Interviewer: The target is a bacterial glutaredoxin: MITRPIILTAEKLFNTTPIERSEEEQAAIDEQTRSMAMYEFQACPYCVKTRRALKRLNLKIECRDALNNQEYKQELTTKGGKFQVPCLRINDKDQDIWMYESSDIIKYLDQRFGSAVS

The starting antibody Fv, numbered sequentially along each chain, is: VH: QVQLQQSGPRLVRPSQTLSLTCAISGDSVTANLRSWSWIRQSPSRGLEWLGRTLRIGPPLNDYAVSVKSRITVNPDTSRNQFTLQLNSVTPEDTALYYCARSEIKNKGSGDAFDYWGQGTLVTVSS VL: QSALTQPASVSGSPGQSITISCTGTSSDTGRDDYISWYQQHPDKAPKVLLYEVSKRPSGVSSRFSGSKSGNTASLTISGLQAEDQADYHCSSGKSLFTHVFGGGTKLTVL

Backbone model:
Amino acid sequence: MITRPIILTAEKLFNTTPIERSEEEQAAIDEQTRSMAMYEFQACPYCVKTRRALKRLNLKIECRDALNNQEYKQELTTKGGKFQVPCLRINDKDQDIWMYESSDIIKYLDQRFGSAVS
Amino acid sequence: QVQLQQSGPRLVRPSQTLSLTCAISGDSVTANLRSWSWIRQSPSRGLEWLGRTLRIGPPLNDYAVSVKSRITVNPDTSRNQFTLQLNSVTPEDTALYYCARSEIKNKGSGDAFDYWGQGTLVTVSS
Amino acid sequence: QSALTQPASVSGSPGQSITISCTGTSSDTGRDDYISWYQQHPDKAPKVLLYEVSKRPSGVSSRFSGSKSGNTASLTISGLQAEDQADYHCSSGKSLFTHVFGGGTKLTVL
């Protein structure tokens, strides 16, 4: 694997200010995101973009390293159906949804969690 | 067996709102992982996807860029149907309108439209 | 002005095989497995023939097959029959949230 230190350096230099919510609203969102996981590579530009969206939306979604962890790689490949990142896994009503494409993931998260407390 | 039954006016005047309804039997508009779309067809444009309501958790709505400023698609849970509202219509909105279902399966989007309504020819003229 | 390009018309004789192409850019067909095909007879709604490039729903004849190479998907109809005379549309799930259709192809059976 060729390391991309320029991408990782840029990510560290950019800080995204998270959305602020009341404690009650944030707790409700944190309950919803417990059933989600993001499969990713640390240095993938699309994964960087997606992690920035997670930070901006103040979402505590578990990030899973599918490059270096063989169990996550296997899960993504066989259960998700293809070895491609980023991929958001959502367990909803005992159904697993594997959402590929960073633009789809970001749009979904924005629509579902993007409203600030008034 | 899923069936989609459309209703609504067939003539609408320019600048008014086109409103159509698609009643669902054999499935539920609130079913998770269902996408309920409006698609129209004209000789000049062929088939054109307009928008949909989608349920992955809460209901989410998405619209084609060409109509995004004028369109609303809403589920109606109590009547098990979904609606199209297209504001400020012009004669270019004259088309055969369809409602259609798709399922979101493993790997996300892009599933085919497996059930279609019968079609409603809407004419926009004064 | 669709994002997916199909030939306007194709023709064939009974018993022949014909192929209808559906070509986009990488952004239009780059969602590899979400190409679908629809048959539409006059005055009827489209009916799905294939989904996920090559999968057939129950009740669709095995004479209909599909493939994809690069940015081009193909529908092949073998053993052409008179009832195959119809319009054929391809579609791509361009994203989770949006769909695009090809311009349509009129198949004439001579």

Designer: All structures and binding effects here are computed, not measured.

Interviewer: The first step swaps N to E at heavy position 32 and N to D at heavy 61. N32 hydrogen-bonds to target D92, and N61 grazes target Q111. What happens?

Designer: The variant ranks lower, so the starting design stays. Heavy E32 only brushes target Q95, heavy D61 adds nothing, and heavy I56 loses its backbone hydrogen bond to target Y108. Target D92 may repel an acid where it accepted a neutral amide.

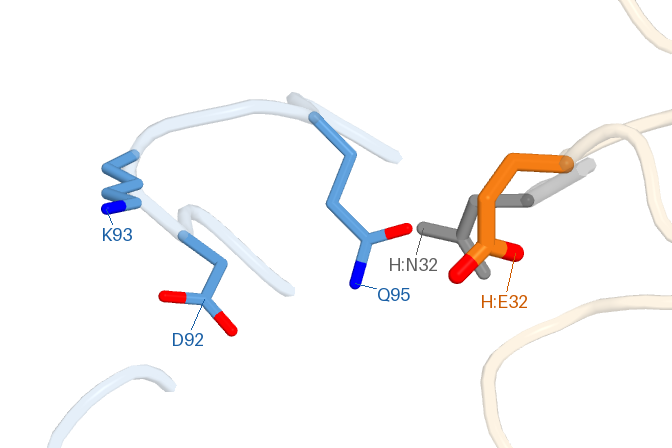
N to E at heavy 32 near target D92, K93 and Q95, with the old side chain gray, the new one orange and target residues blue. Each close-up shows one of several predicted models, with close polar atoms joined by dashes; a bond that most other predictions lack is treated as absent in the text.

Interviewer: Next come P to T at heavy 58 and G to R at light 30. The proline rests against target R112, while the glycine has no steady contact.

Designer: The modelled interface improves, making this the best design so far. Heavy T58 keeps the proline's contact, and light R30 forms a salt bridge with target D104. That charge pairing is a plausible reason, though neither swap is tested alone.

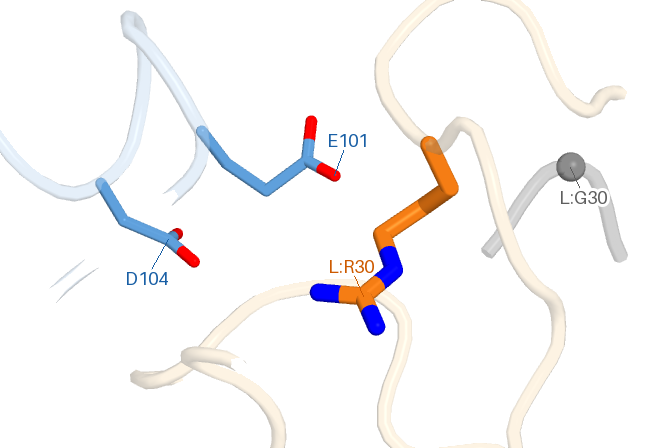
G to R at light 30 near target E101 and D104, with the old binder laid onto the new pose.

Interviewer: What about I to Y at heavy 56 with G to E at heavy 108? I56 sits against target I97, M99 and Y108, with a backbone hydrogen bond to the last. Heavy G108 has no steady partner.

Designer: It is a far poorer predicted binder and is dropped. No reliable pose emerges, so contacts cannot explain the result. Tyrosine may fit badly in the space isoleucine fills, but the new acid could also matter.

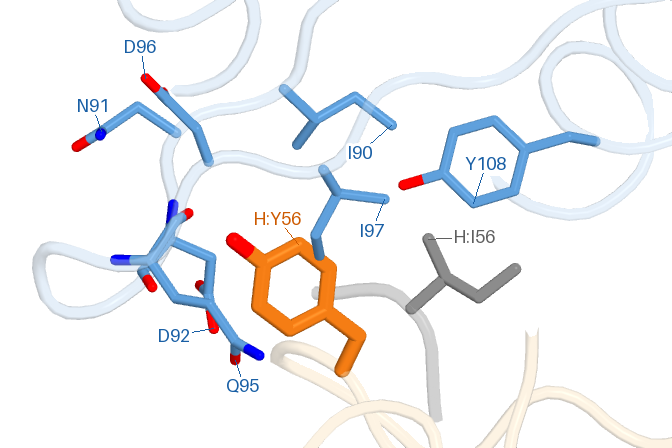
I to Y at heavy 56, laid onto the earlier pose, near target I90, N91, D92, Q95, D96, I97 and Y108.

Interviewer: Now the heavy chain takes L to N at 33, N to Y at 106 and K to M at 107. L33 leans on target I97, N106 touches target W98 and hydrogen-bonds to its backbone, and heavy K107 skims target W98 and Y100.

Designer: This ranks far lower, and nothing is kept. Heavy Y106 meets target G80 and W98, while heavy M107 touches target M99 and pairs backbones with W98. But the pose shifts: heavy N33 hardly reaches target I97, heavy I56 leaves it, and heavy N32 loses its hydrogen bonds. Those losses probably outweigh the gains.

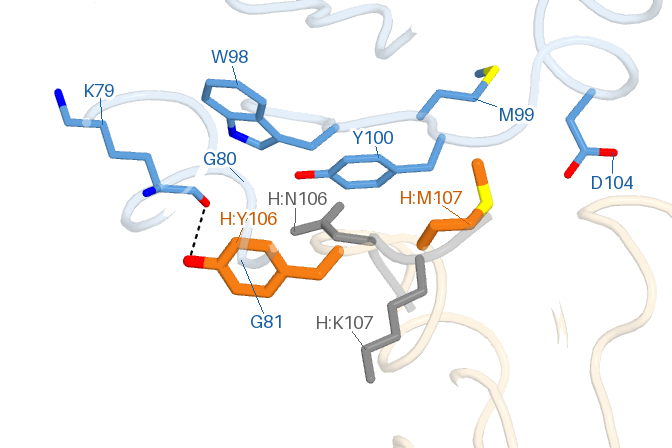
N to Y at heavy 106 and K to M at heavy 107, near target G80, W98, M99 and Y100.

Interviewer: And R to E at heavy 55, with I to Y at heavy 56 again? R55 makes a salt bridge with target D92 but lies near the like-charged K93. I56 holds target I97, M99 and Y108.

Designer: Predicted affinity is much lower, so both are discarded. Heavy E55 has no stable contact. In a shifted pose, heavy Y56 lies against target I90 and Y108 without the backbone bond. Both variants carrying this tyrosine fare badly, suggesting that isoleucine fits better, although the lost salt bridge may contribute here.

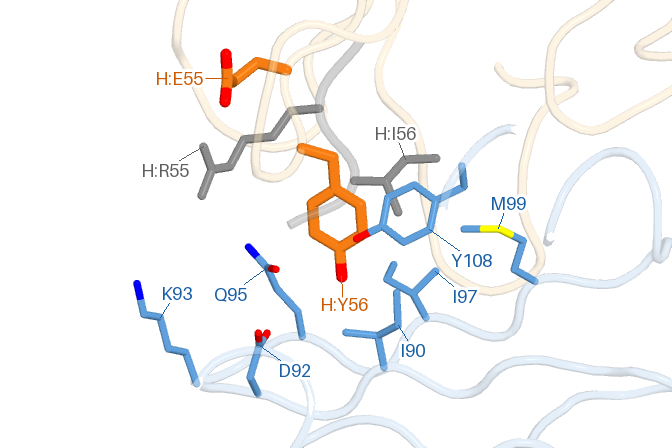
I to Y at heavy 56 and R to E at heavy 55, near target I90, D92, K93, I97, M99 and Y108.

Interviewer: The next step swaps G to I at heavy 57, N to Q at heavy 106 and K to R at heavy 107. The glycine grazes target D92, I97 and R112, the asparagine holds target W98, and the lysine skims W98 and Y100.

Designer: This is a better predicted binder and becomes the best design so far. Heavy I57 nestles against target Q95, I97 and R112. Heavy Q106 hydrogen-bonds to the backbone of target D96 and pairs backbones with W98, while heavy R107 rests on target G80. Filling space and bonding along the strand probably help, even though heavy I56 loses target I97 and heavy N32 loses target D92. No single swap can take the credit.

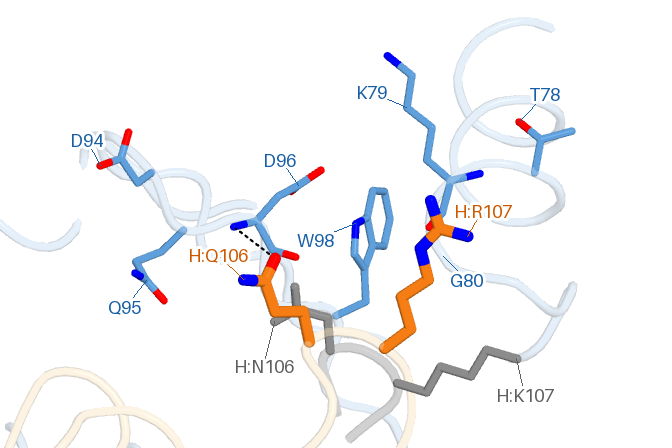
N to Q at heavy 106 and K to R at heavy 107 near target G80, D96 and W98, with the old binder laid onto the new pose.

Interviewer: Then S to R at heavy 109 and L to I at light 96? The serine has no regular partner. The leucine touches target M99 and D104, with a backbone hydrogen bond to D104.

Designer: The ranking is essentially unchanged, so the best design so far stands. Light I96 reproduces the leucine's contacts, as a similar hydrophobic residue might, and heavy R109 finds no partner. Heavy Q106 loses its bond to target D96 at little apparent cost.

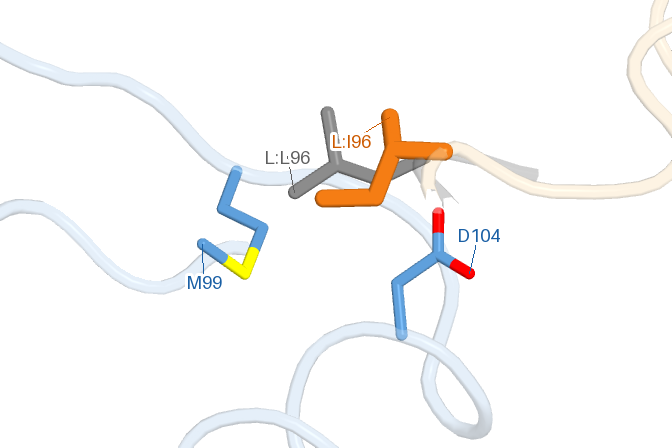
L to I at light 96, near target M99 and D104.

Interviewer: How about N to H at heavy 32 and R to H at heavy 107? N32 hydrogen-bonds to target Q95, and R107 lies against target G80.

Designer: The modelled interface deteriorates, and neither is kept. Heavy H107 adds a hydrogen bond to the backbone of target G80, but heavy H32 merely brushes target Q95 and I97. Heavy L33 also loses target I97, and heavy Q106 its bond to target D96. A looser hold on that strand may be the cause.

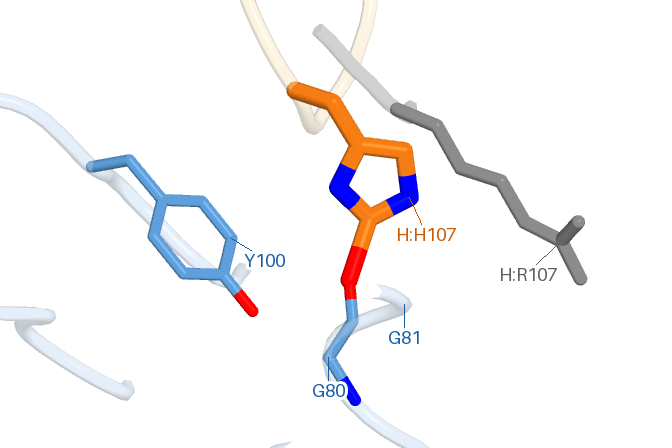
R to H at heavy 107 near target G80, G81 and Y100, with the old binder laid onto the new pose.

Interviewer: Next are Q to W at heavy 106, D to Y at light 32 and L to Q at light 96. Q106 bonds to the target backbone at D96 and W98, D32 has no steady contact, and L96 covers target M99 and D104.

Designer: The variant ranks far lower and is set aside. Neither new aromatic residue engages the target, light Q96 only grazes target D104, and light F97 loses target Y108. Giving up both strand hydrogen bonds and hydrophobic contact likely explains the drop.

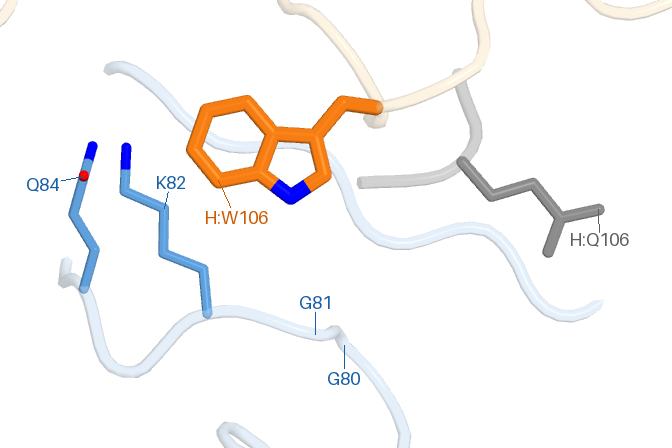
Q to W at heavy 106 near target G80, G81, K82 and Q84, with the old binder laid onto the new pose.

Interviewer: What of I to G at heavy 57, K to A at light 94 and L to I at light 96? I57 touches target Q95, I97 and R112, K94 has no lasting contact, and L96 meets target M99 and D104.

Designer: Predicted affinity is far lower, so the swaps are dropped. Heavy G57 scarcely reaches target R112, light I96 loses target M99, and light S95 loses its hydrogen bond to target D104. Since light I96 was tolerated earlier, the missing side chain at heavy 57 is the main suspect, though it is not isolated.

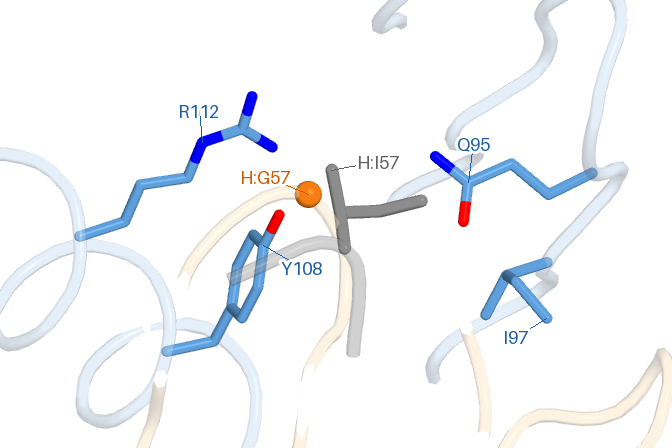
I to G at heavy 57, near target Q95, I97, Y108 and R112.

Interviewer: Now G to L at heavy 108 accompanies L to I at light 96. The glycine here pairs backbones with target W98, and the leucine again starts on target M99 and D104.

Designer: It ranks about level, and neither carries forward. Heavy L108 trades the backbone bond for contact with target I97, W98 and M99, perhaps an even exchange. Light I96 keeps the leucine's contacts.

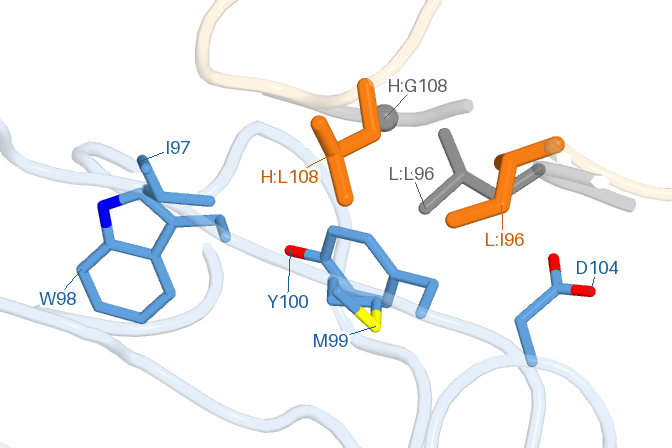
L to I at light 96 and G to L at heavy 108, near target I97, W98, M99 and D104.

Interviewer: And N to S at heavy 32, I to V at heavy 57 and L to F at heavy 60? N32 bonds to target Q95, I57 touches target Q95, I97 and R112, and L60 lies on target Y108 and Q111.

Designer: That is a poorer predicted binder and is not kept. Heavy S32 loses the hydrogen bond, and heavy V57 touches target D92 and R112 but leaves Q95 and I97. Heavy F60 adds target K107, apparently too little to offset the shorter side chains.

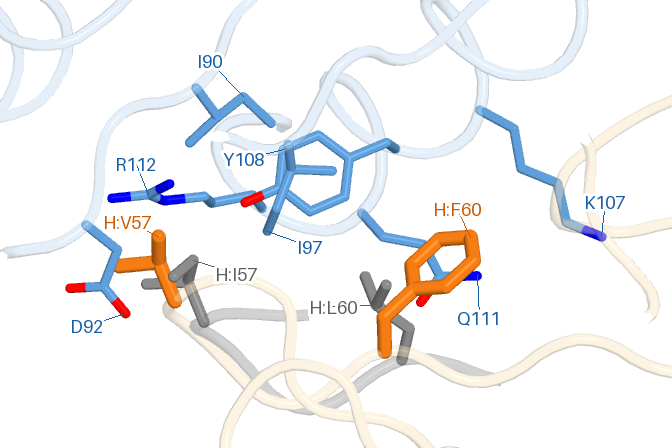
I to V at heavy 57 and L to F at heavy 60, near target D92, I97, K107, Y108, Q111 and R112.

Interviewer: Then come T to D at heavy 58, L to F at heavy 60 and S to H at light 95. T58 touches target R112, L60 meets target Y108 and Q111, and S95 hydrogen-bonds to target D104.

Designer: The modelled interface deteriorates sharply, so all are discarded. Heavy D58 gains a salt bridge with target R112, and heavy F60 keeps the leucine's partners. However, light H95 gives up target D104 to lie against E101, and heavy I57 loses target I97. The charge pair seemingly cannot repay those losses.

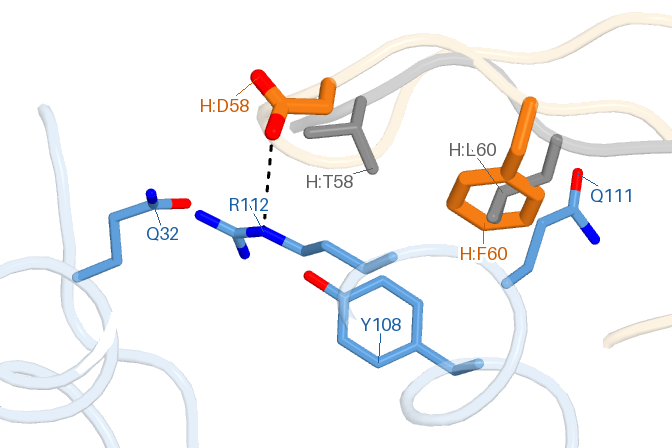
L to F at heavy 60 and T to D at heavy 58, near target Q32, Y108, Q111 and R112.

Interviewer: What about L to S at heavy 60, Y to E at light 34 and S to R at light 95? L60 covers target Y108 and Q111, Y34 grazes target K82, and S95 bonds to target D104.

Designer: This ranks much lower and is dropped. Heavy S60 retains only target Q111, light E34 has no steady contact, and light R95 just brushes target I97. Losing cover over target Y108 and the bond to D104 probably both matter.

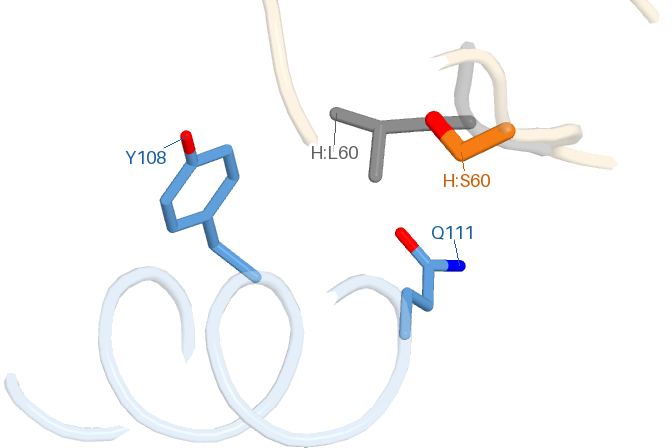
L to S at heavy 60, near target Y108 and Q111.

Interviewer: Which design is best overall?

Designer: The one carrying heavy I57, T58, Q106 and R107 with light R30, a far better predicted binder than the start, with a confidently modelled interface: VH: QVQLQQSGPRLVRPSQTLSLTCAISGDSVTANLRSWSWIRQSPSRGLEWLGRTLRIITPLNDYAVSVKSRITVNPDTSRNQFTLQLNSVTPEDTALYYCARSEIKQRGSGDAFDYWGQGTLVTVSS VL: QSALTQPASVSGSPGQSITISCTGTSSDTRRDDYISWYQQHPDKAPKVLLYEVSKRPSGVSSRFSGSKSGNTASLTISGLQAEDQADYHCSSGKSLFTHVFGGGTKLTVL

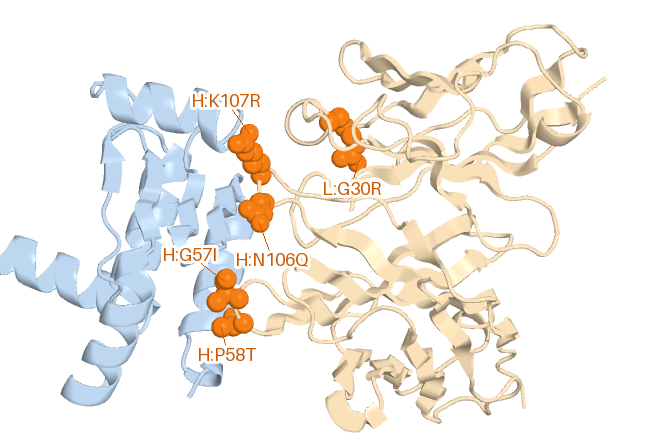
The whole final complex, with the target pale blue, the binder pale orange and side chains that differ from the start as orange spheres.

Interviewer: So what does this target want from a binder?

Designer: The predictions favor hydrophobic cover over target I97, M99 and Y108, supplied by aliphatic heavy L33, I56, I57 and L60, leucine or isoleucine at light 96, and aromatic light F97. Around that patch they favor polar partners: heavy N32 for target Q95, heavy Q106 and G108 for the strand backbone, small light S95 for target D104, and acidic heavy D62 for target K107. Heavy T58 and R107 rest on target R112 and G80. Light R30 stays, though its salt bridge is not among the final contacts.

Because the swaps come in groups, the cautions are inferences. The predictions disfavor tyrosine at heavy 56, smaller residues at heavy 57, bulky ones at light 95, replacing heavy N32, and polar substitutes for the interface leucines. A new contact seldom seems worth disturbing those already in place.